# Tuning a minibinder against a peptidase S74 domain-containing protein

The starting design was a 94-residue minibinder against a peptidase S74 domain-containing protein from Alphaproteobacteria, or possibly just one domain of it. Every structure and binding outcome here came from computation, not from measurement.

Target sequence: MTGALDKVDALKPCTYTWKADGSAGEGFIAHELQEVAPYAVSGEKDGEQMQGVDYGKITPLLTAALQEAIAEIKSIKARVAELEAR

Starting binder: MSIEERVAEKAREVARQNLADDYGIDADLDAIRVEIVQLSPLRFNVRVFYDPDDPEPYQLDITLVVSKDDPSRIAYAIGGKGPPPDPADAEVNR

The binder lay against the target mainly through two strands. Its Y76 and I78 formed backbone hydrogen bonds with target V53 and Y55, while its C-terminal stretch paired with target T15, T17 and K19. Several binder side chains gathered around the target's W18 and M50. Salt bridges ran from binder D22, R43 and R94 to target K57, D21 and E32, respectively.

Each mutant was built on the best design so far, the current lead, and compared with it.

## 1. Positions 74, 83 and 85

The first mutant combined I to V at position 74, P to L at 83 and P to H at 85. Binder I74 had grazed target M50, P83 had brushed a patch including Y16 and W18, and P85 had packed on W18 and M50.

The modeled complex suggested that these swaps loosened binding, so they were dropped. L83 settled against target Y16 and W18, but H85 made only glancing contacts, as did V74. Losing two prolines may have relaxed the loop, though no single swap could be blamed.

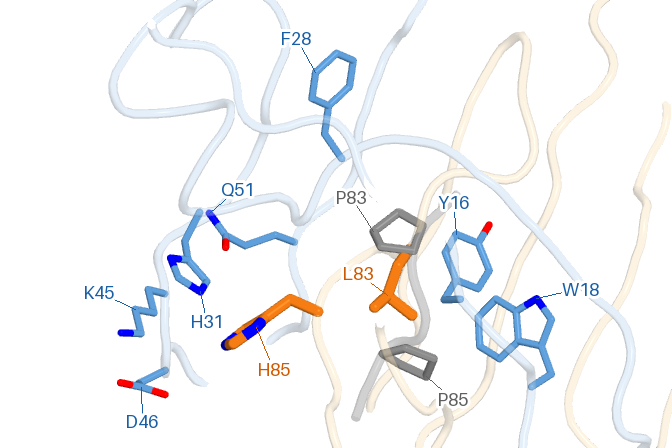
P to L at 83 and P to H at 85 near target Y16, W18 and F28, with old side chains gray, new ones orange and target residues blue. Dashes in these pictures mark polar contacts in a single prediction; some don't hold up in repeat predictions, and the text doesn't count them.

## 2. Positions 88, 91 and 92

Next came A to N at position 88, E to S at 91 and V to I at 92. Binder A88 had skimmed target K19, E91 had paired backbones with T17, and V92 had rested on C14 and I29.

Following these swaps, predicted binding was essentially unaltered, and the starting design stayed. Those contacts persisted, and binder R94 added a hydrogen bond to the backbone of target K12. Opposing effects could have canceled.

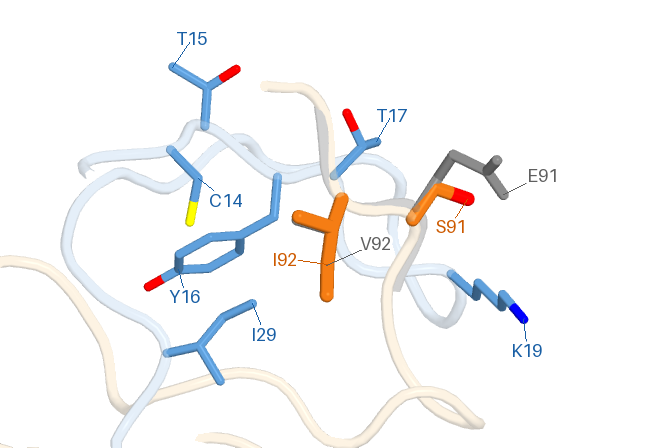
V to I at 92 and E to S at 91 beside target C14, T17, K19 and I29.

## 3. Positions 10, 43 and 80

This mutant carried K to Q at position 10, R to K at 43 and G to I at 80. Binder K10 and G80 had lightly touched target Q49 and Y55, respectively. R43 had packed on target W18, salt-bridged D21 and hydrogen-bonded to S23.

According to the prediction, it bound far worse than the current lead and was discarded. No reliable bound arrangement emerged. Lysine may not have replaced arginine's broad, flat bonding group, or isoleucine may have strained the loop.

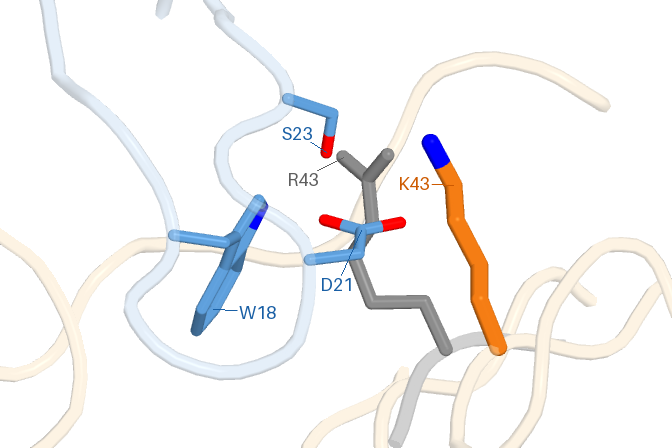
R to K at 43 with target W18, D21 and S23.

## 4. Position 89

The swap was D to I at position 89, where the binder's aspartate had lain against target W18 and paired backbones with K19.

With isoleucine, the model suggested, the binder may well have bound more avidly, and it became the current lead. I89 kept both contacts and also reached target M50. Binder S72 gained a backbone hydrogen bond to target Q49, and N93 packed on T15 and Y16, although R73 lost its bond to G47. A hydrocarbon side chain probably suited the greasy W18 and M50 surface better than a carboxylate, which is costly to strip of water.

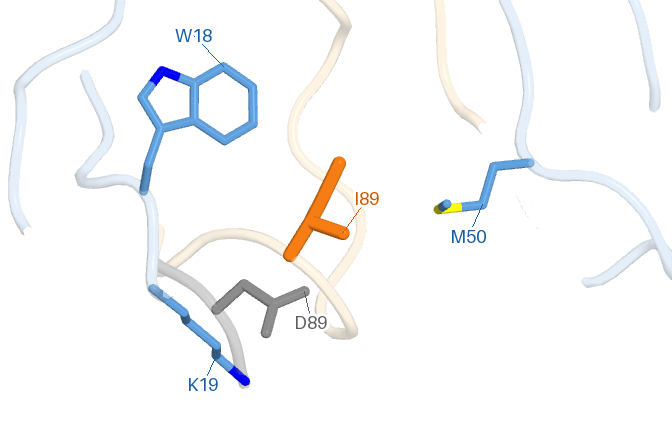
D to I at 89 with target W18, K19 and M50.

## 5. Position 73

Here the swap was R to Y at position 73. The binder's arginine had hydrogen-bonded to the backbone of target E48 and packed on M50.

This mutant was predicted to underperform the current lead badly and was set aside. Y73 lay against target Q49 and M50, but the E48 bond vanished, as did binder S72's bond to Q49. Ring packing apparently could not replace a long, flexible hydrogen-bond donor.

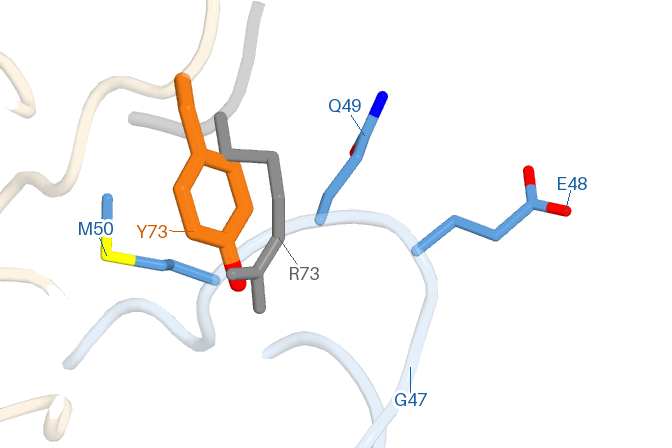
R to Y at 73 along target G47 through M50.

## 6. Position 91

This mutant had E to L at position 91, a binder strand residue that had met target T17 backbone to backbone.

The modeled complex suggested no real change in binding, so the current lead stood. L91 retained the pairing and added packing on target K19. The side chain probably mattered little because the main chain made the bond.

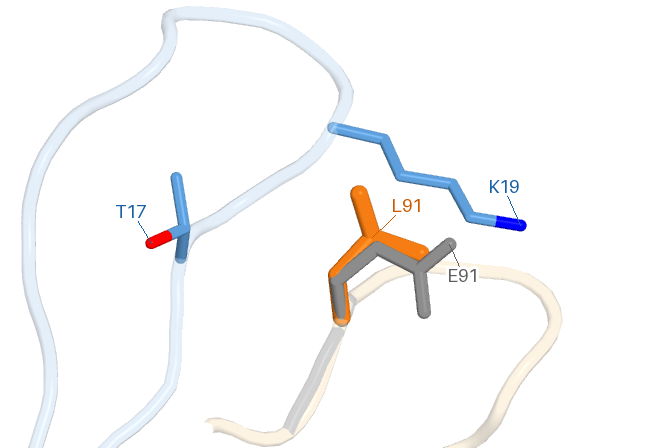
E to L at 91 beside target T17 and K19.

## 7. Position 89

The next swap was I to L at position 89, where the binder's isoleucine had packed on target W18 and M50 and bonded to the K19 backbone.

Following it, predicted binding was sharply reduced, and isoleucine stayed. Leucine made the same contacts, and binder P85 picked up target F28. However, binder S72, D86 and N93 lost contacts with target Q49, M50 and Y16, respectively. Isoleucine branches nearer the backbone, which may have held the surrounding loop in a better shape.

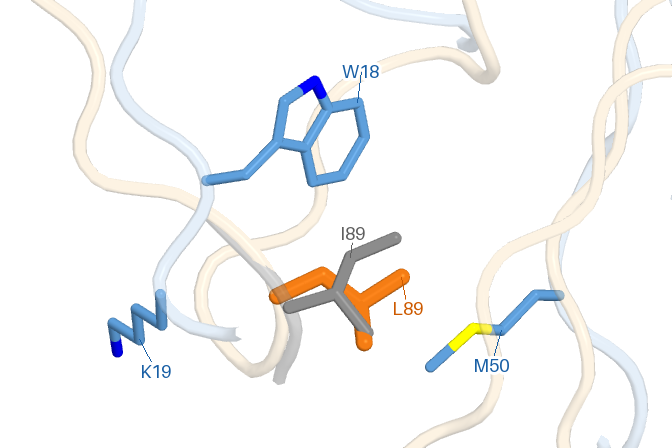
I to L at 89 with target W18, K19 and M50.

## 8. Position 42

The swap here was L to I at position 42, a binder loop residue that had rested on target A20.

According to the prediction, this variant bound much worse than the current lead, and it was dropped. I42 still packed on A20, while binder S40 lost a hydrogen bond to target D21. The new branching may have distorted the loop, but the contacts alone did not establish a cause.

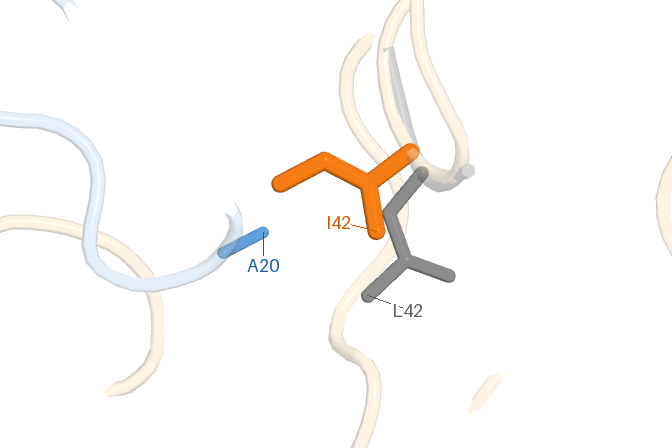
L to I at 42 next to target A20.

## 9. Position 73

This mutant had R to F at position 73, replacing the binder arginine that had reached the target's E48 backbone and lain on M50.

With phenylalanine, binding was expected to be far less avid, so arginine stayed. F73 kept only the M50 packing, and binder S72 and Y76 lost backbone bonds to target Q49 and V53. Both aromatic swaps had now lost the E48 bond, suggesting that arginine helped anchor this edge.

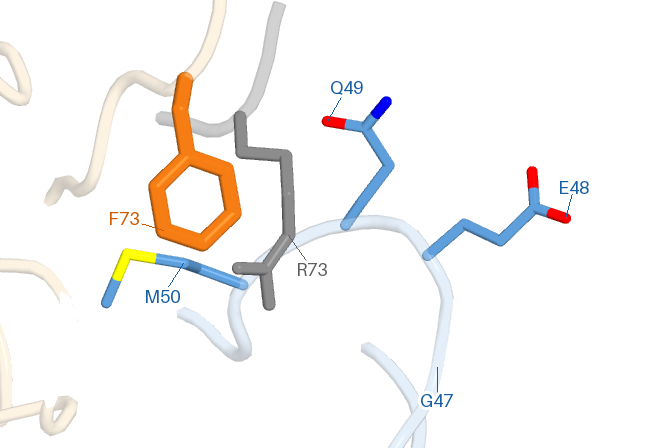
R to F at 73 along target G47 through M50.

## 10. Position 40

Next was S to A at position 40. The binder's serine had hydrogen-bonded to target D21 and packed against it.

The alanine mutant was predicted to outbind the current lead and replaced it. A40 only grazed D21, but neighboring binder P41 now packed on it. The hydrogen bond was evidently dispensable, perhaps because water could satisfy the aspartate equally well while the smaller side chain let the loop settle.

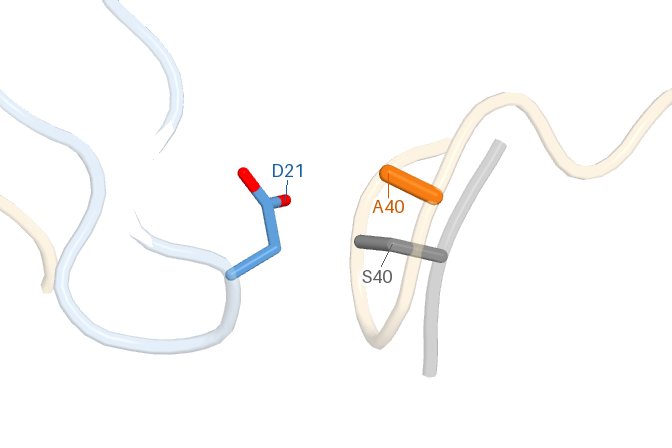
S to A at 40 next to target D21.

## 11. Positions 6, 17 and 91

This mutant combined R to L at position 6, Q to R at 17 and E to S at 91. Binder R6 and Q17, both in the first helix, had made no lasting target contact, while E91 had paired with target T17.

The modeled complex suggested tighter binding, and all three swaps entered the current lead. L6 stayed clear of the target, R17 brushed target S42, and S91 kept the backbone pairing. Such small contact changes did not explain the gain, and no swap could be credited individually.

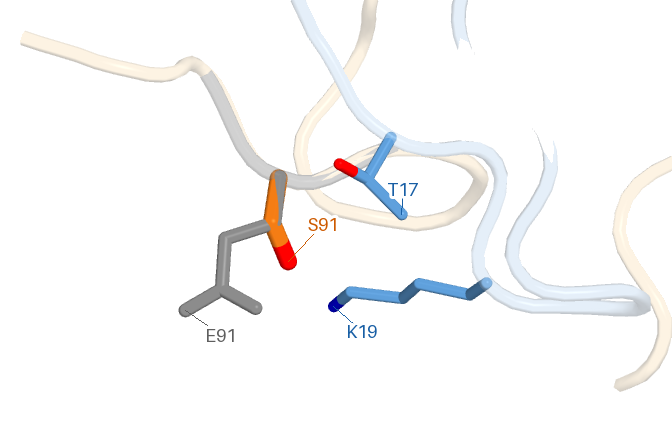
E to S at 91 beside target T17 and K19.

## 12. Position 55

The swap was P to G at position 55, a binder loop site with no consistent target contact.

Following it, computed binding was about the same, and proline was retained. Glycine also stayed off the target, though binder R94 gained a bond to the target's K12 backbone. Extra flexibility away from the interface seemed to cost little.

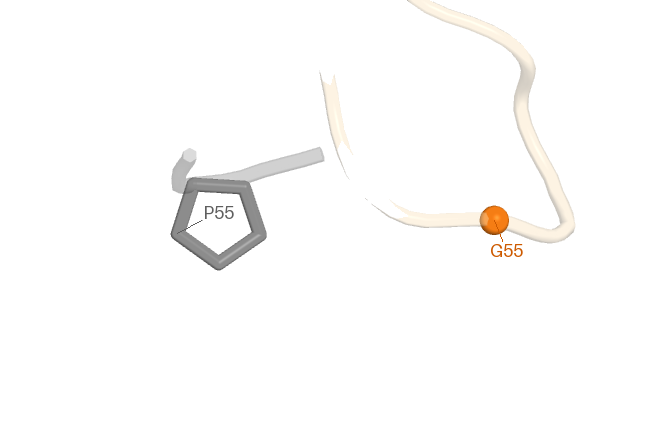
P to G at 55, with the old binder laid onto the new pose and no target residue close enough to draw.

## 13. Position 88

Here A to N at position 88 was tried alone. The binder's alanine had only skimmed target K19.

According to the prediction, the variant bound far worse than the current lead and was discarded. N88 skimmed K19 too, so the contacts offered no explanation. The swap had been tolerated in mutant 2, with different companions and an earlier background.

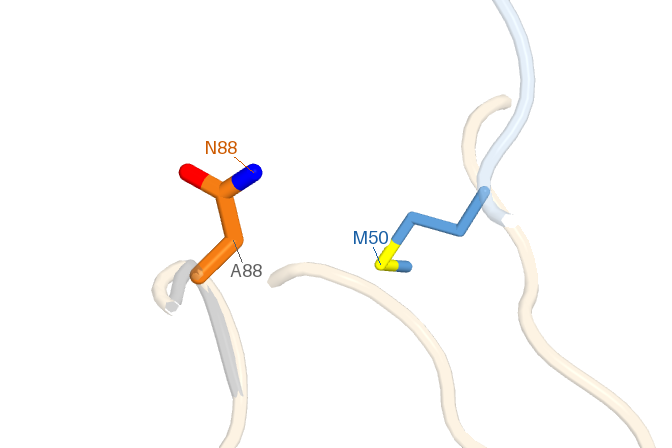
A to N at 88 with target M50.

## 14. Position 18

This mutant had N to H at position 18, where the binder's first helix had lightly touched target D54.

With histidine, the binder was expected to bind much as before, and the current lead stood. H18 also just brushed D54, probably too peripherally to matter.

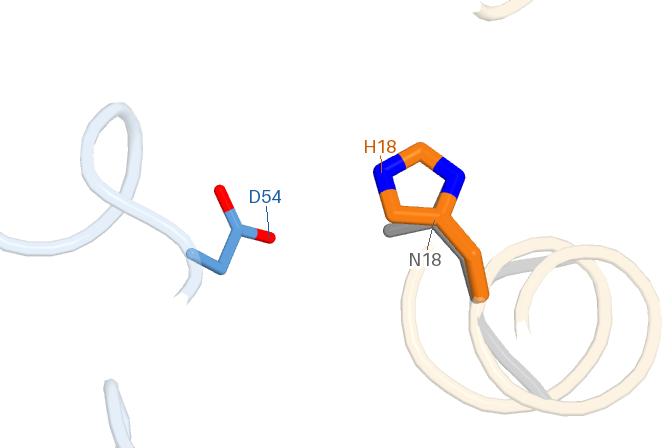
N to H at 18 near target D54.

## 15. Position 92

The swap was V to I at position 92, where the binder's valine had packed on target C14 and I29.

This mutant was predicted to underperform the current lead, so valine stayed. I92 touched the same residues, and binder A40 gained packing on target D21. The extra carbon may have been awkward here, although mutant 2 had tolerated it in another background.

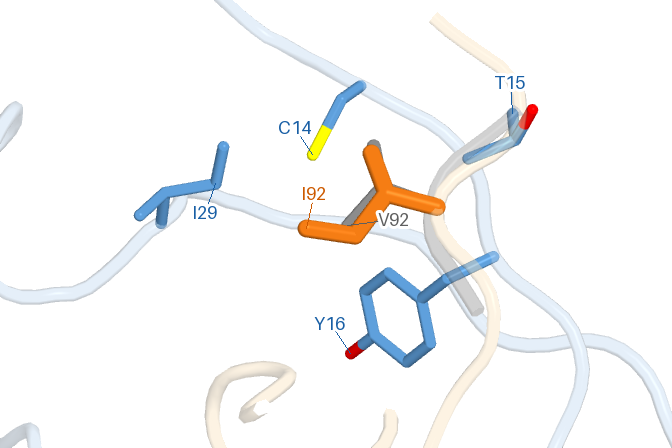
V to I at 92 among target C14, T15, Y16 and I29.

## 16. Positions 83, 85 and 91

This mutant combined P to F at position 83, P to Y at 85 and S to L at 91. Binder P83 had packed on target W18 and made a backbone bond to Y16. P85 had rested on target Y16 and I29, and S91 had paired with T17.

The modeled complex suggested much looser binding, and the swaps were dropped. F83 and Y85 kept W18 and I29, respectively, but both lost Y16, while L91 added packing on target K19. Neighboring contacts shuffled, with binder K81 trading packing on target E26 for a backbone bond to Y16. Leucine at 91 had been neutral earlier, making the proline replacements the likelier, though unproven, cause.

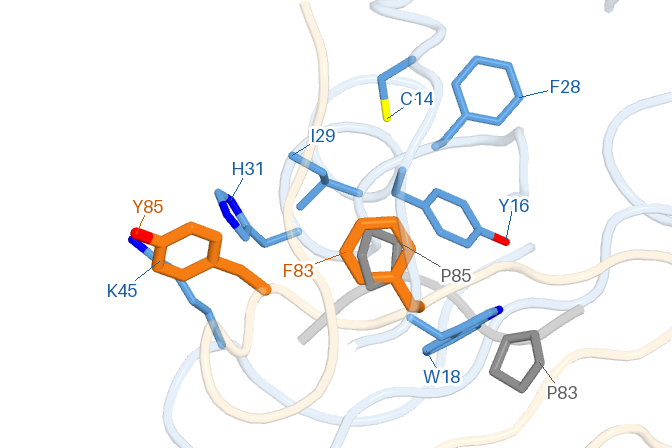
P to F at 83 and P to Y at 85 near target Y16, W18, F28 and I29.

## 17. Position 89

Next came I to D at position 89, restoring the original residue where the binder's isoleucine had covered target W18 and M50 and paired with K19.

Following this swap, predicted binding was greatly reduced, so isoleucine stayed. D89 kept W18 and K19 but lost M50. Binder R43 and P83 also stopped packing on target W18, and P41 on D21. This supported the idea that I89 helped organize the surrounding interface.

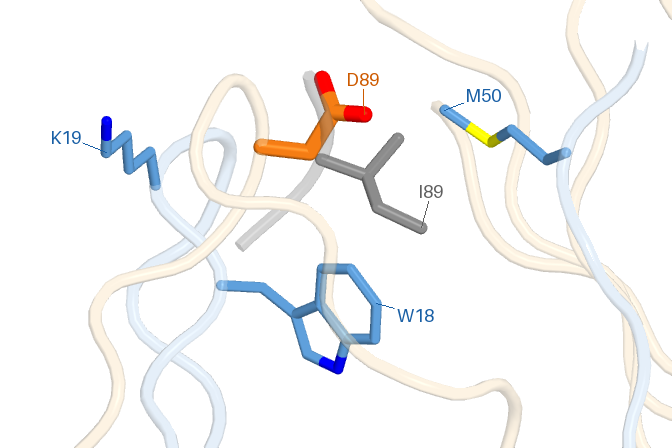
I to D at 89 with target W18, K19 and M50.

## 18. Positions 22, 76 and 89

This mutant carried D to R at position 22, Y to I at 76 and I to L at 89. Binder D22 had salt-bridged target K57 while sitting near the like-charged D54. Y76 had bonded to target S42 and the V53 backbone and packed on G52, and I89 had covered W18 and M50.

According to the prediction, it bound far worse than the current lead and was discarded. The model could not place it on the target reliably. Leucine at 89 had already fared poorly alone. Arginine facing target K57 and loss of the tyrosine hydroxyl may have added to the damage.

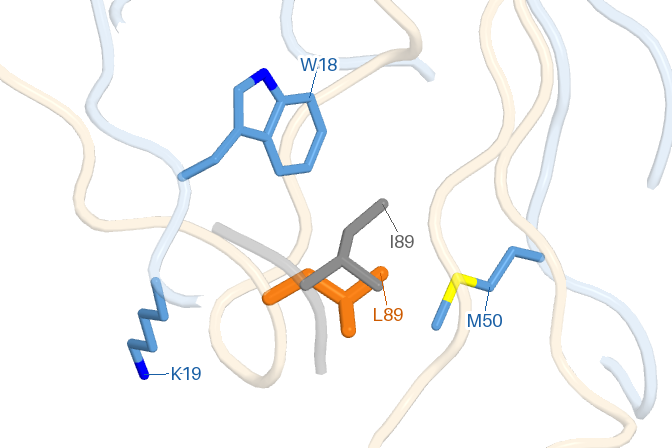
I to L at 89 with target W18, K19 and M50.

## The overall best design

Mutant 11 finished on top, with a confidently modeled interface and far better predicted binding than the start. It carried R to L at position 6, Q to R at 17, S to A at 40, D to I at 89 and E to S at 91.

Final binder: MSIEELVAEKAREVARRNLADDYGIDADLDAIRVEIVQLAPLRFNVRVFYDPDDPEPYQLDITLVVSKDDPSRIAYAIGGKGPPPDPAIASVNR

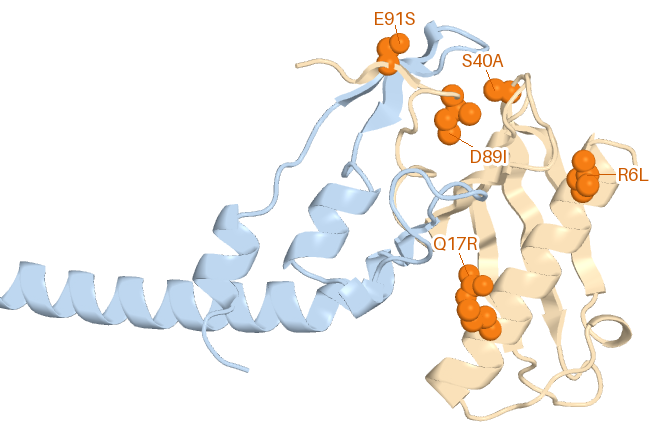
The final complex, with the target pale blue, the binder pale orange and side chains that differ from the start as orange spheres.

## What this target wants

The predictions favored a binder that paired backbones along two target stretches, using positions 76 and 78 against V53 and Y55, and positions 89, 91 and 93 against K19, T17 and T15. The clearest side-chain preference was isoleucine at binder position 89, covering target W18 and M50. Neither aspartate nor leucine matched it.

They also favored arginine over aromatics at binder position 73, where it reached the target's E48 backbone. Small alanines were preferred at binder positions 40 and 88, leucine at 42 and valine at 92. Binder positions 18, 55 and 91 tolerated the swaps tried.

Binder D22, R43, Y76 and the prolines at 83 and 85 looked worth keeping for their salt bridges, hydrogen bonds and loop shape, although they were changed only in combinations. Above all, the predictions argued against charge at position 89, bulky replacements in the proline-rich loop, and treating leucine, isoleucine and valine as interchangeable.